The target is a bacterial holo-[acyl-carrier-protein] synthase: MVCGIGTDVVEILRIKKSCLRFGRRFLERVFTPNEIKYCQGKKRSYEHLAARFAAKEAVLKAFGVGWPIISLKNIEIVNDPITGSPEIQLYGRAKYVADSIQAHTIFITLSHSEHFATAFAVATKKVGY

The starting design is a 63-residue minibinder: DDEEDEEEEEEEDELIRDIRRLAFRSRRPMSYEEFLQAIEKLRDPFSEAELAEARRIYEAQQQ

This is the structural model for those sequences.
């Protein structure tokens, strides 16, 4: 059963501007250490960072809440080491909210074009095996 | 004297404002075409009934 959905579209250049202006402070305020390491290992790092920002926003919209009530670092995008598929890990207040609405599984898709990153999140009551 | 402390506070304030603008600033909505592409990527874990429900929620959000 679907508990909610969220969508977000963000300009890659807008994320790049924040990274250039605030440097590591922006990165560490928004992204987990694992996300930073993953994205900075990629050829097009700003595209991957923007996609993760959009994913965090999409998940929050699916929960019906937003920053700063839930820290963006409480929503981590982790790529399956075998398939490369993005998955969501929740921490802190984000996990608490997900439990309260019985969102046991969150599905996410990420995409980006030359100018935009997009994310689509579905919060479901499905329990994994 | 207090230049380092004031600078850090101003930079933190500007960082927070920047993140708030990113989080709250209205950007264009996801287009229907983008939504359909996203649904196609997610199809395998969902039943047709669940996909239909996601579509209904998306459409309701556009109104």
């Amino acid at each position: 059963m679907v508990c909610g959905i969220g969508t977000d579209v963000v300009e890659i250049l807008r994320i790049k501007k924040s990274c250039l202006r605030f440097g590591r402070r922006f990165l560490e305020r928004v992204f987990t250490p694992n996300e930073i390491k993953y994205c900075q290992g990629k050829k097009r790092s700003y595209e991957h960072l923007a996609a993760r920002f959009a994913a965090k926003e999409a998940v929050l919209k699916a929960f019906g809440v937003g920053w700063p009530i839930i820290s963006l670092k409480n929503i981590e995008i982790v790529n399956d080491p075998i398939t490369g598929s993005p998955e969501i890990q929740l921490y802190g207040r984000a996990k608490y909210v997900a439990d309260s609405i019985q969102a046991h599984t969150i599905f996410i898709t990420l995409s980006h074009s030359e100018h935009f990153a997009t994310a689509f999140a579905v919060a479901t009551k499905k329990v994994g095996y | 004297d207090d230049e380092e402390d004031e600078e850090e506070e101003e930079e933190e304030d500007e960082l927070i404002r920047d993140i708030r603008r990113l989080a709250f600033r209205s950007r264009r909505p996801m287009s229907y075409e983008e939504f359909l592409q996203a649904i196609e990527k997610l199809r395998d874990p969902f039943s047709e009934a669940e996909l239909a429900e996601a579509r209904r929620i998306y459409e309701a959000q556009q109104q």

The binder's first helix lies against a helical patch of the target, where F22, F26 and F53 sit among arginines, with W67 nearby. A binder loop passes the target's D8, V9 and V10. The second and third helices then cover target strands bearing I5, F107, T109 and F120.

All structures and outcomes here are computed rather than measured, with each edit's effect inferred from how a structure prediction rates the interface.

## Mutant 1: F24M/L42R

Introduced into this binder, F24M/L42R is a predicted setback for binding. F24 rests on the target's W67, and L42 on its F107, T109 and F120. The mutant has no reliable placement. Putting a charge on that largely nonpolar strand surface is plausibly costly, though F24M may contribute.

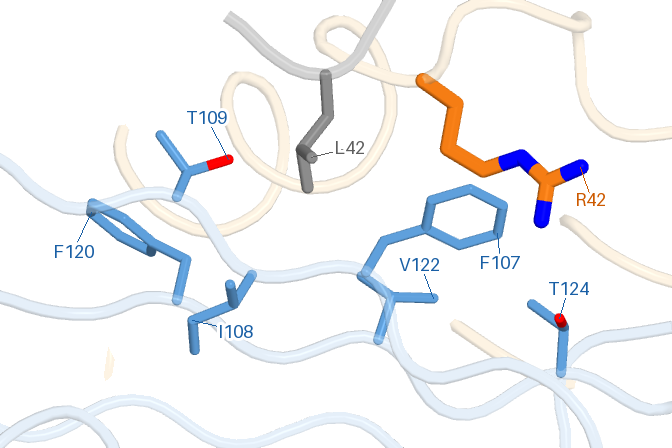
L42R, with the old side chain gray, the new one orange and target residues, including F107, T109 and F120, blue. The close-ups each come from a single predicted structure, whose polar contacts are dashed; the text counts only contacts that most of the models share.

## Mutant 2: R27Y/E50Y/Q61F

Should R27Y/E50Y/Q61F be adopted, the target is expected to be held more weakly. Binder R27 and E50 form salt bridges with the target's D8 and K126 respectively, and Q61 hydrogen bonds to the backbone of its I5. Uncharged aromatics cannot replace those charge pairs, which may explain why no convincing complex emerges.

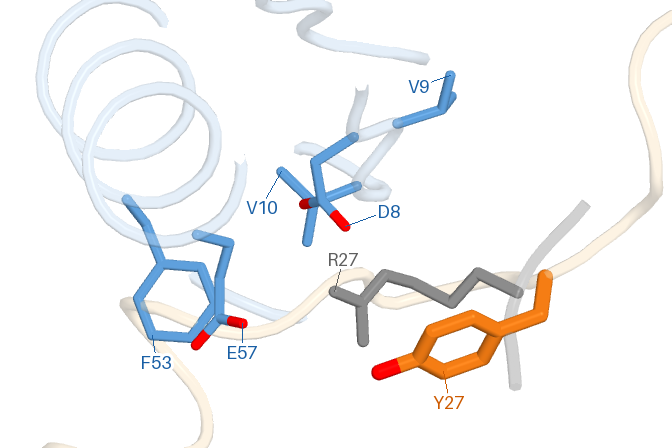
R27Y, laid onto the earlier design's pose, near target D8, V9 and V10.

## Mutant 3: I19F/R20I

As far as predicted binding goes, I19F/R20I is detrimental. I19 nestles among the target's F26, R29, V30 and W67, while R20 leans on that same tryptophan. The mutant's position is uncertain. Phenylalanine may be too bulky for the isoleucine's niche, but the edits cannot be separated.

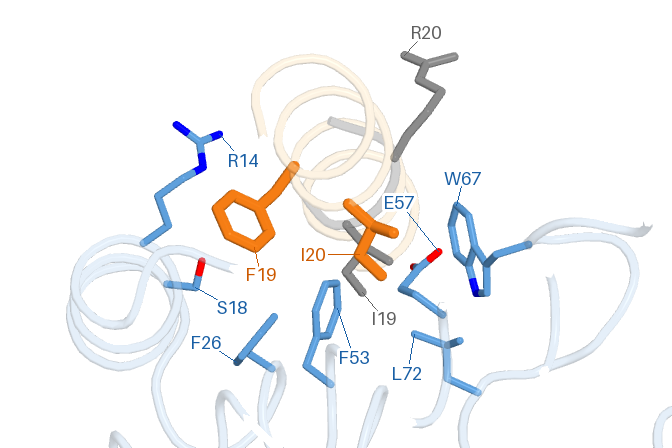
I19F/R20I beside target F26, F53 and W67.

## Mutant 4: E8W/L15E

E8W/L15E is expected to weaken binding. Binder E8 only grazes the target's R25, whereas L15 sits against its F22, R25, F26 and R29. With no dependable pose to inspect, L15E is the likelier suspect: glutamate could suit the arginines, but covers aromatic rings poorly.

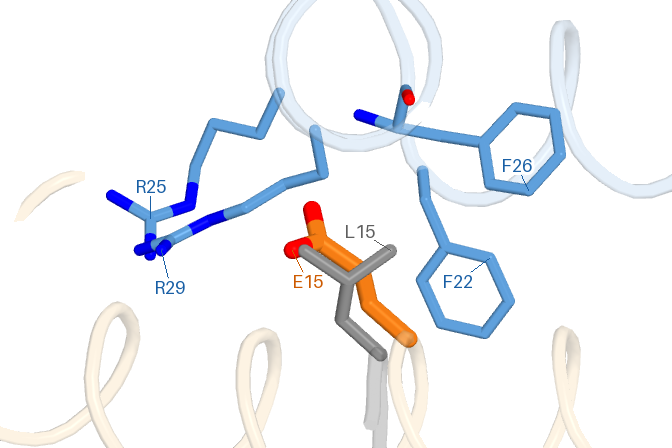
L15E among target F22, R25, F26 and R29.

## Mutant 5: I16V/P45Q

The computed verdict on I16V/P45Q is essentially unchanged binding. The smaller valine still reaches the target's W67. Glutamine, like proline, lies against the target's F107 and keeps a backbone hydrogen bond to its K126, a bond that needs no particular side chain. The starting design remains the current lead.

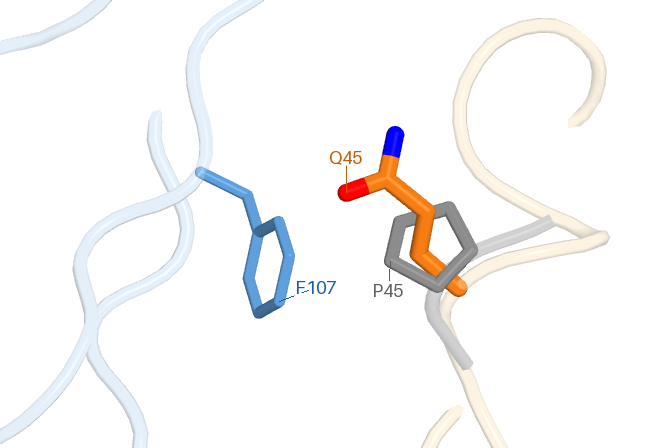
P45Q next to target F107.

## Mutant 6: L22M/L42F

Next to the current lead, the L22M/L42F mutant is predicted to bind worse, and its docking is unresolved. L22 fits among the target's R14, I15, F26 and F53, and L42 covers the strands. Both replacements stay hydrophobic, so shape may be the issue, perhaps a rigid ring crowding the target's F107 and F120.

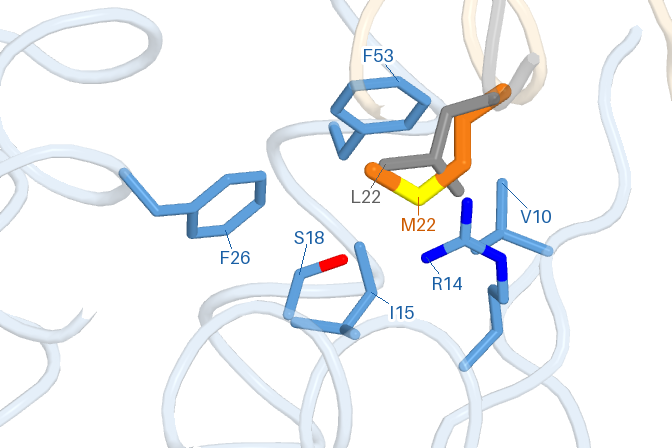
L22M among target R14, I15, F26 and F53.

## Mutant 7: A23R

Introduced into this binder, A23R is a predicted improvement for binding. Alanine touches only the target's W67. Arginine reaches the target's F53 and L72, forms a salt bridge with its E57 and hydrogen bonds to the backbone of its I70. A long aliphatic stem with a charged tip seems well matched to this mixed pocket.

Binder R27 also gains a salt bridge to target E57, though it loses a backbone hydrogen bond to target V9, and binder I16 and I19 leave the tryptophan. This mutant becomes the current lead.

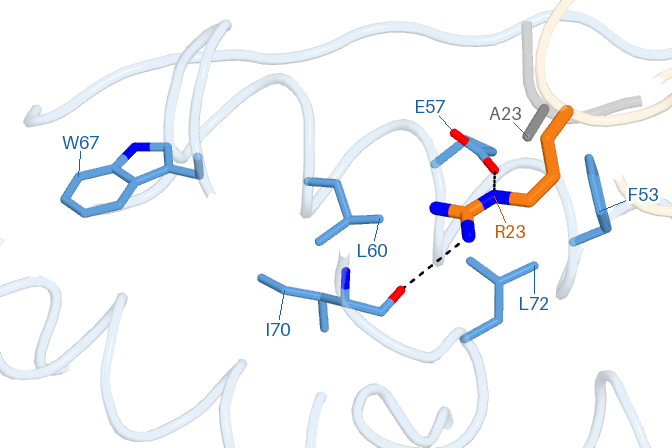
A23R with target F53, E57, W67, I70 and L72.

## Mutant 8: L22I/F46Y

Should L22I/F46Y be adopted, the modelled hold on the target will be far weaker. Isoleucine branches closer to the backbone than leucine and may fit poorly between the target's I15, F26 and F53. Tyrosine adds a hydroxyl where F46 meets the target's F107, V122 and T124. Either could matter, and no trustworthy pose is available to decide.

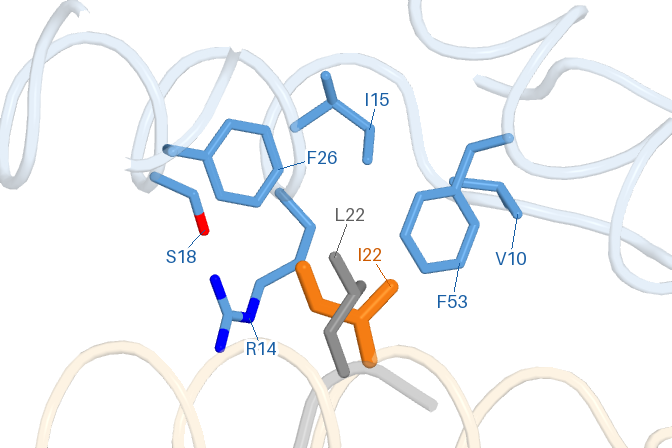
L22I near target I15, F26 and F53.

## Mutant 9: Q61Y

As far as predicted binding goes, Q61Y is strongly detrimental. In the current lead, Q61 merely brushes the target's I5, yet this edit alone leaves the complex undefined. So light a contact does not explain the loss. An aromatic ring may be unwelcome here, which would also fit the earlier mutant containing Q61F.

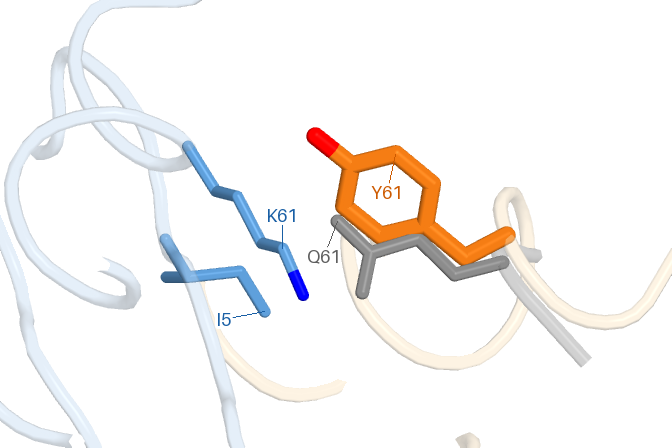
Q61Y near target I5 and K61.

## Mutant 10: P45S/A54E

P45S/A54E is expected to weaken binding greatly, and yields no credible arrangement. P45 now lies against the target's F107 and Y129, and serine offers those rings little surface. A54 just skims the target's I5, so glutamate may bring bulk and charge into a tight, nonpolar spot.

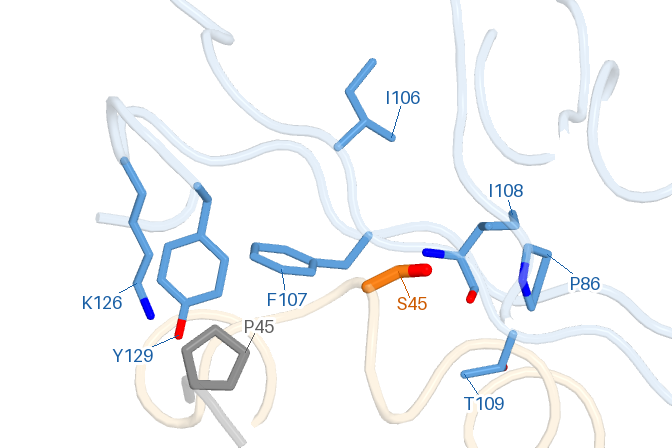
P45S, laid onto the earlier design's pose, near target F107, K126 and Y129.

## Mutant 11: D18E/P45H

The computed verdict on D18E/P45H is improved binding. Glutamate keeps aspartate's contacts with the target's S18 and F22 but gives up its bonds to the target's R14. Histidine stays on the target's F107, without proline's links to its Y129 and K126.

These local changes do not explain the gain. It may come from a shift elsewhere, as binder M30 picks up a backbone hydrogen bond to target T7 and settles against target A119 and F120. Both edits join the current lead.

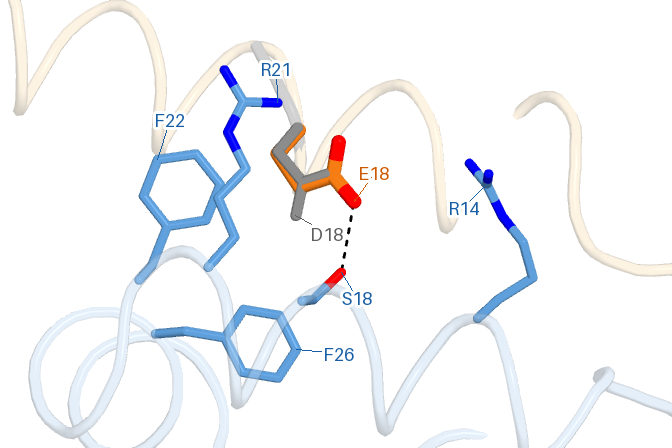
D18E beside target R14, S18 and F22.

## Mutant 12: A38E/A54K

Next to the current lead, the A38E/A54K mutant is predicted to bind far worse. A38 sits directly on the target's F120, and A54 near its I5. The mutant cannot be placed with confidence, perhaps because long, charged side chains keep the helices off the strands. Both charges have now accompanied large losses at binder position 54, though never as a lone edit.

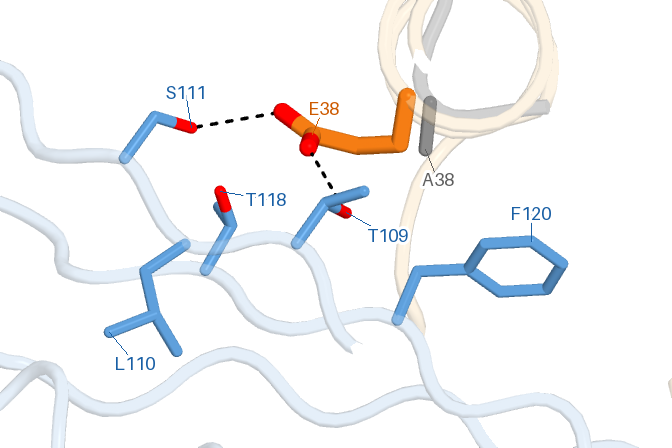
A38E near target T109, T118 and F120.

## Mutant 13: D1S/I16N

Introduced into this binder, D1S/I16N is a modelled improvement for binding. Binder position 1 has no lasting target contact before or after. I16 by now hardly reaches the target's R29, whereas asparagine hydrogen bonds to it. A polar acceptor beside arginine is the likelier source of the gain, although it is not tested alone. Both edits carry forward.

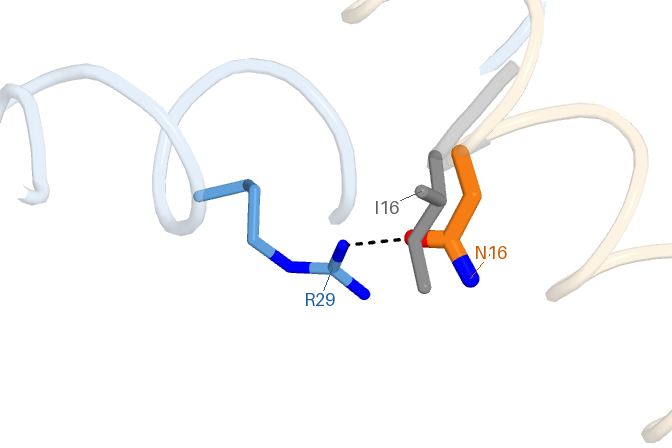
I16N next to target R29.

## Mutant 14: E8G/E14P/I57M

Should E8G/E14P/I57M be adopted, the target is predicted to be held more tightly. I57 touches only the target's I5, while flexible methionine extends along the strand to its V2 and G4 too. P14 keeps contact with the target's F22 but loses the salt bridge to its R21, and may suit its place near the start of the helix. G8 drops a marginal contact with target R25.

Binder E11 and E12 lose their salt bridges, D13 gains one to target R25, and F24 meets target I69. The credit cannot be divided, and all three edits enter the current lead.

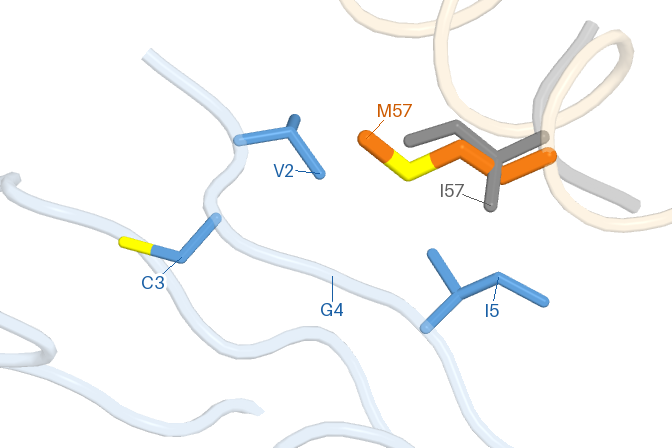
I57M along target V2, C3, G4 and I5.

## Mutant 15: E18K/L22V

As far as computed binding goes, E18K/L22V is detrimental. The shorter valine retains only the target's F53, letting go of its R14, I15 and F26. Lysine loses the hydrogen bond to target S18 and brings positive charge to an arginine-rich surface. Binder R27 also loses its salt bridge to target D8. An underfilled pocket and charge repulsion are both plausible causes.

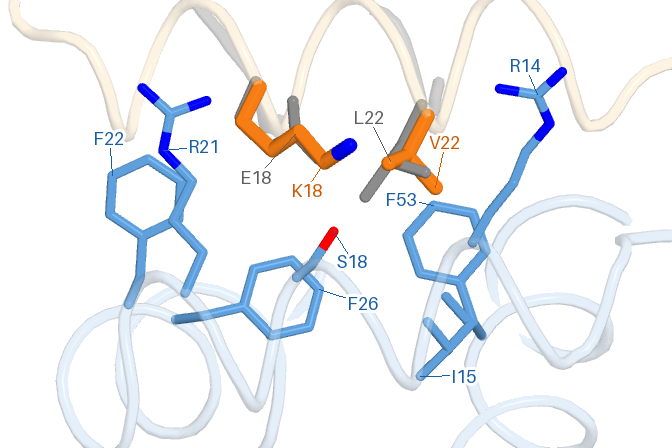
E18K/L22V with target R14, I15, S18, F22, F26 and F53.

## Mutant 16: L22M/E53V

L22M/E53V is expected to leave binding about as it is. Methionine preserves all of leucine's contacts, which points toward L42F as the problem in mutant 6, although the background differs. Valine sits more fully on the target's V2 than glutamate does. Binder E18 trades its hydrogen bond to target S18 for a salt bridge to target R14. With no clear gain, neither edit is kept.

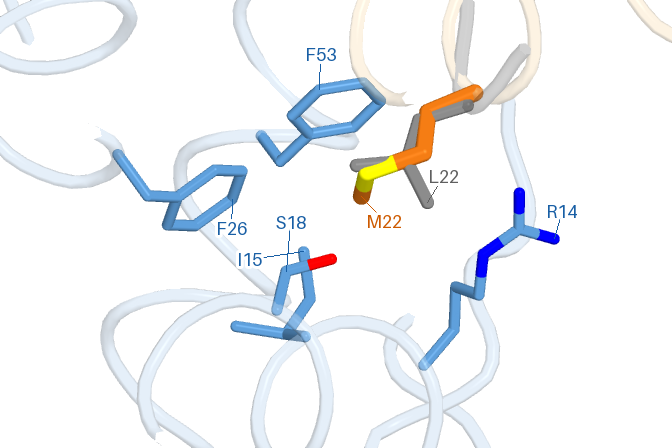
L22M with target R14, I15, F26 and F53.

## The final design

The best design is mutant 14, which carries D1S/E8G/E14P/I16N/D18E/A23R/P45H/I57M. It has a confidently modelled interface and is predicted to bind far better than the start.

Its sequence is: SDEEDEEGEEEEDPLNREIRRLRFRSRRPMSYEEFLQAIEKLRDHFSEAELAEARRMYEAQQQ

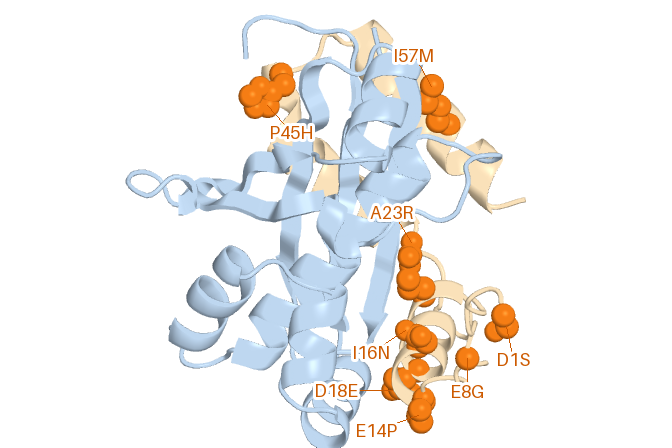
The whole final complex, with the target pale blue, the binder pale orange and side chains that differ from the start as orange spheres.

## What this target wants

On the target's helical patch, the predictions favor nonpolar binder residues at 15, 19 and 22, with leucine or methionine at 22. The clearest single gain is arginine at binder position 23, which spans the target's F53 and L72 and pairs with its E57. Binder R27 bridges the target's D8 and E57, while N16 and E18 supply hydrogen bonds to its R29 and S18.

On the strands, the predictions favor keeping binder F35, A38, I39, L42 and F46 over the target's F107 and F120, with E50 paired to its K126. Binder position 45 accepts proline, glutamine or histidine, and methionine at 57 covers the target's first strand.

The predictions argue most directly against tyrosine at binder position 61. With less certainty, because these edits came with others, they also disfavor charge at 15, 38, 42 or 54, lysine at 18, phenylalanine at 19 or 42, valine or isoleucine at 22, and tyrosine at 46.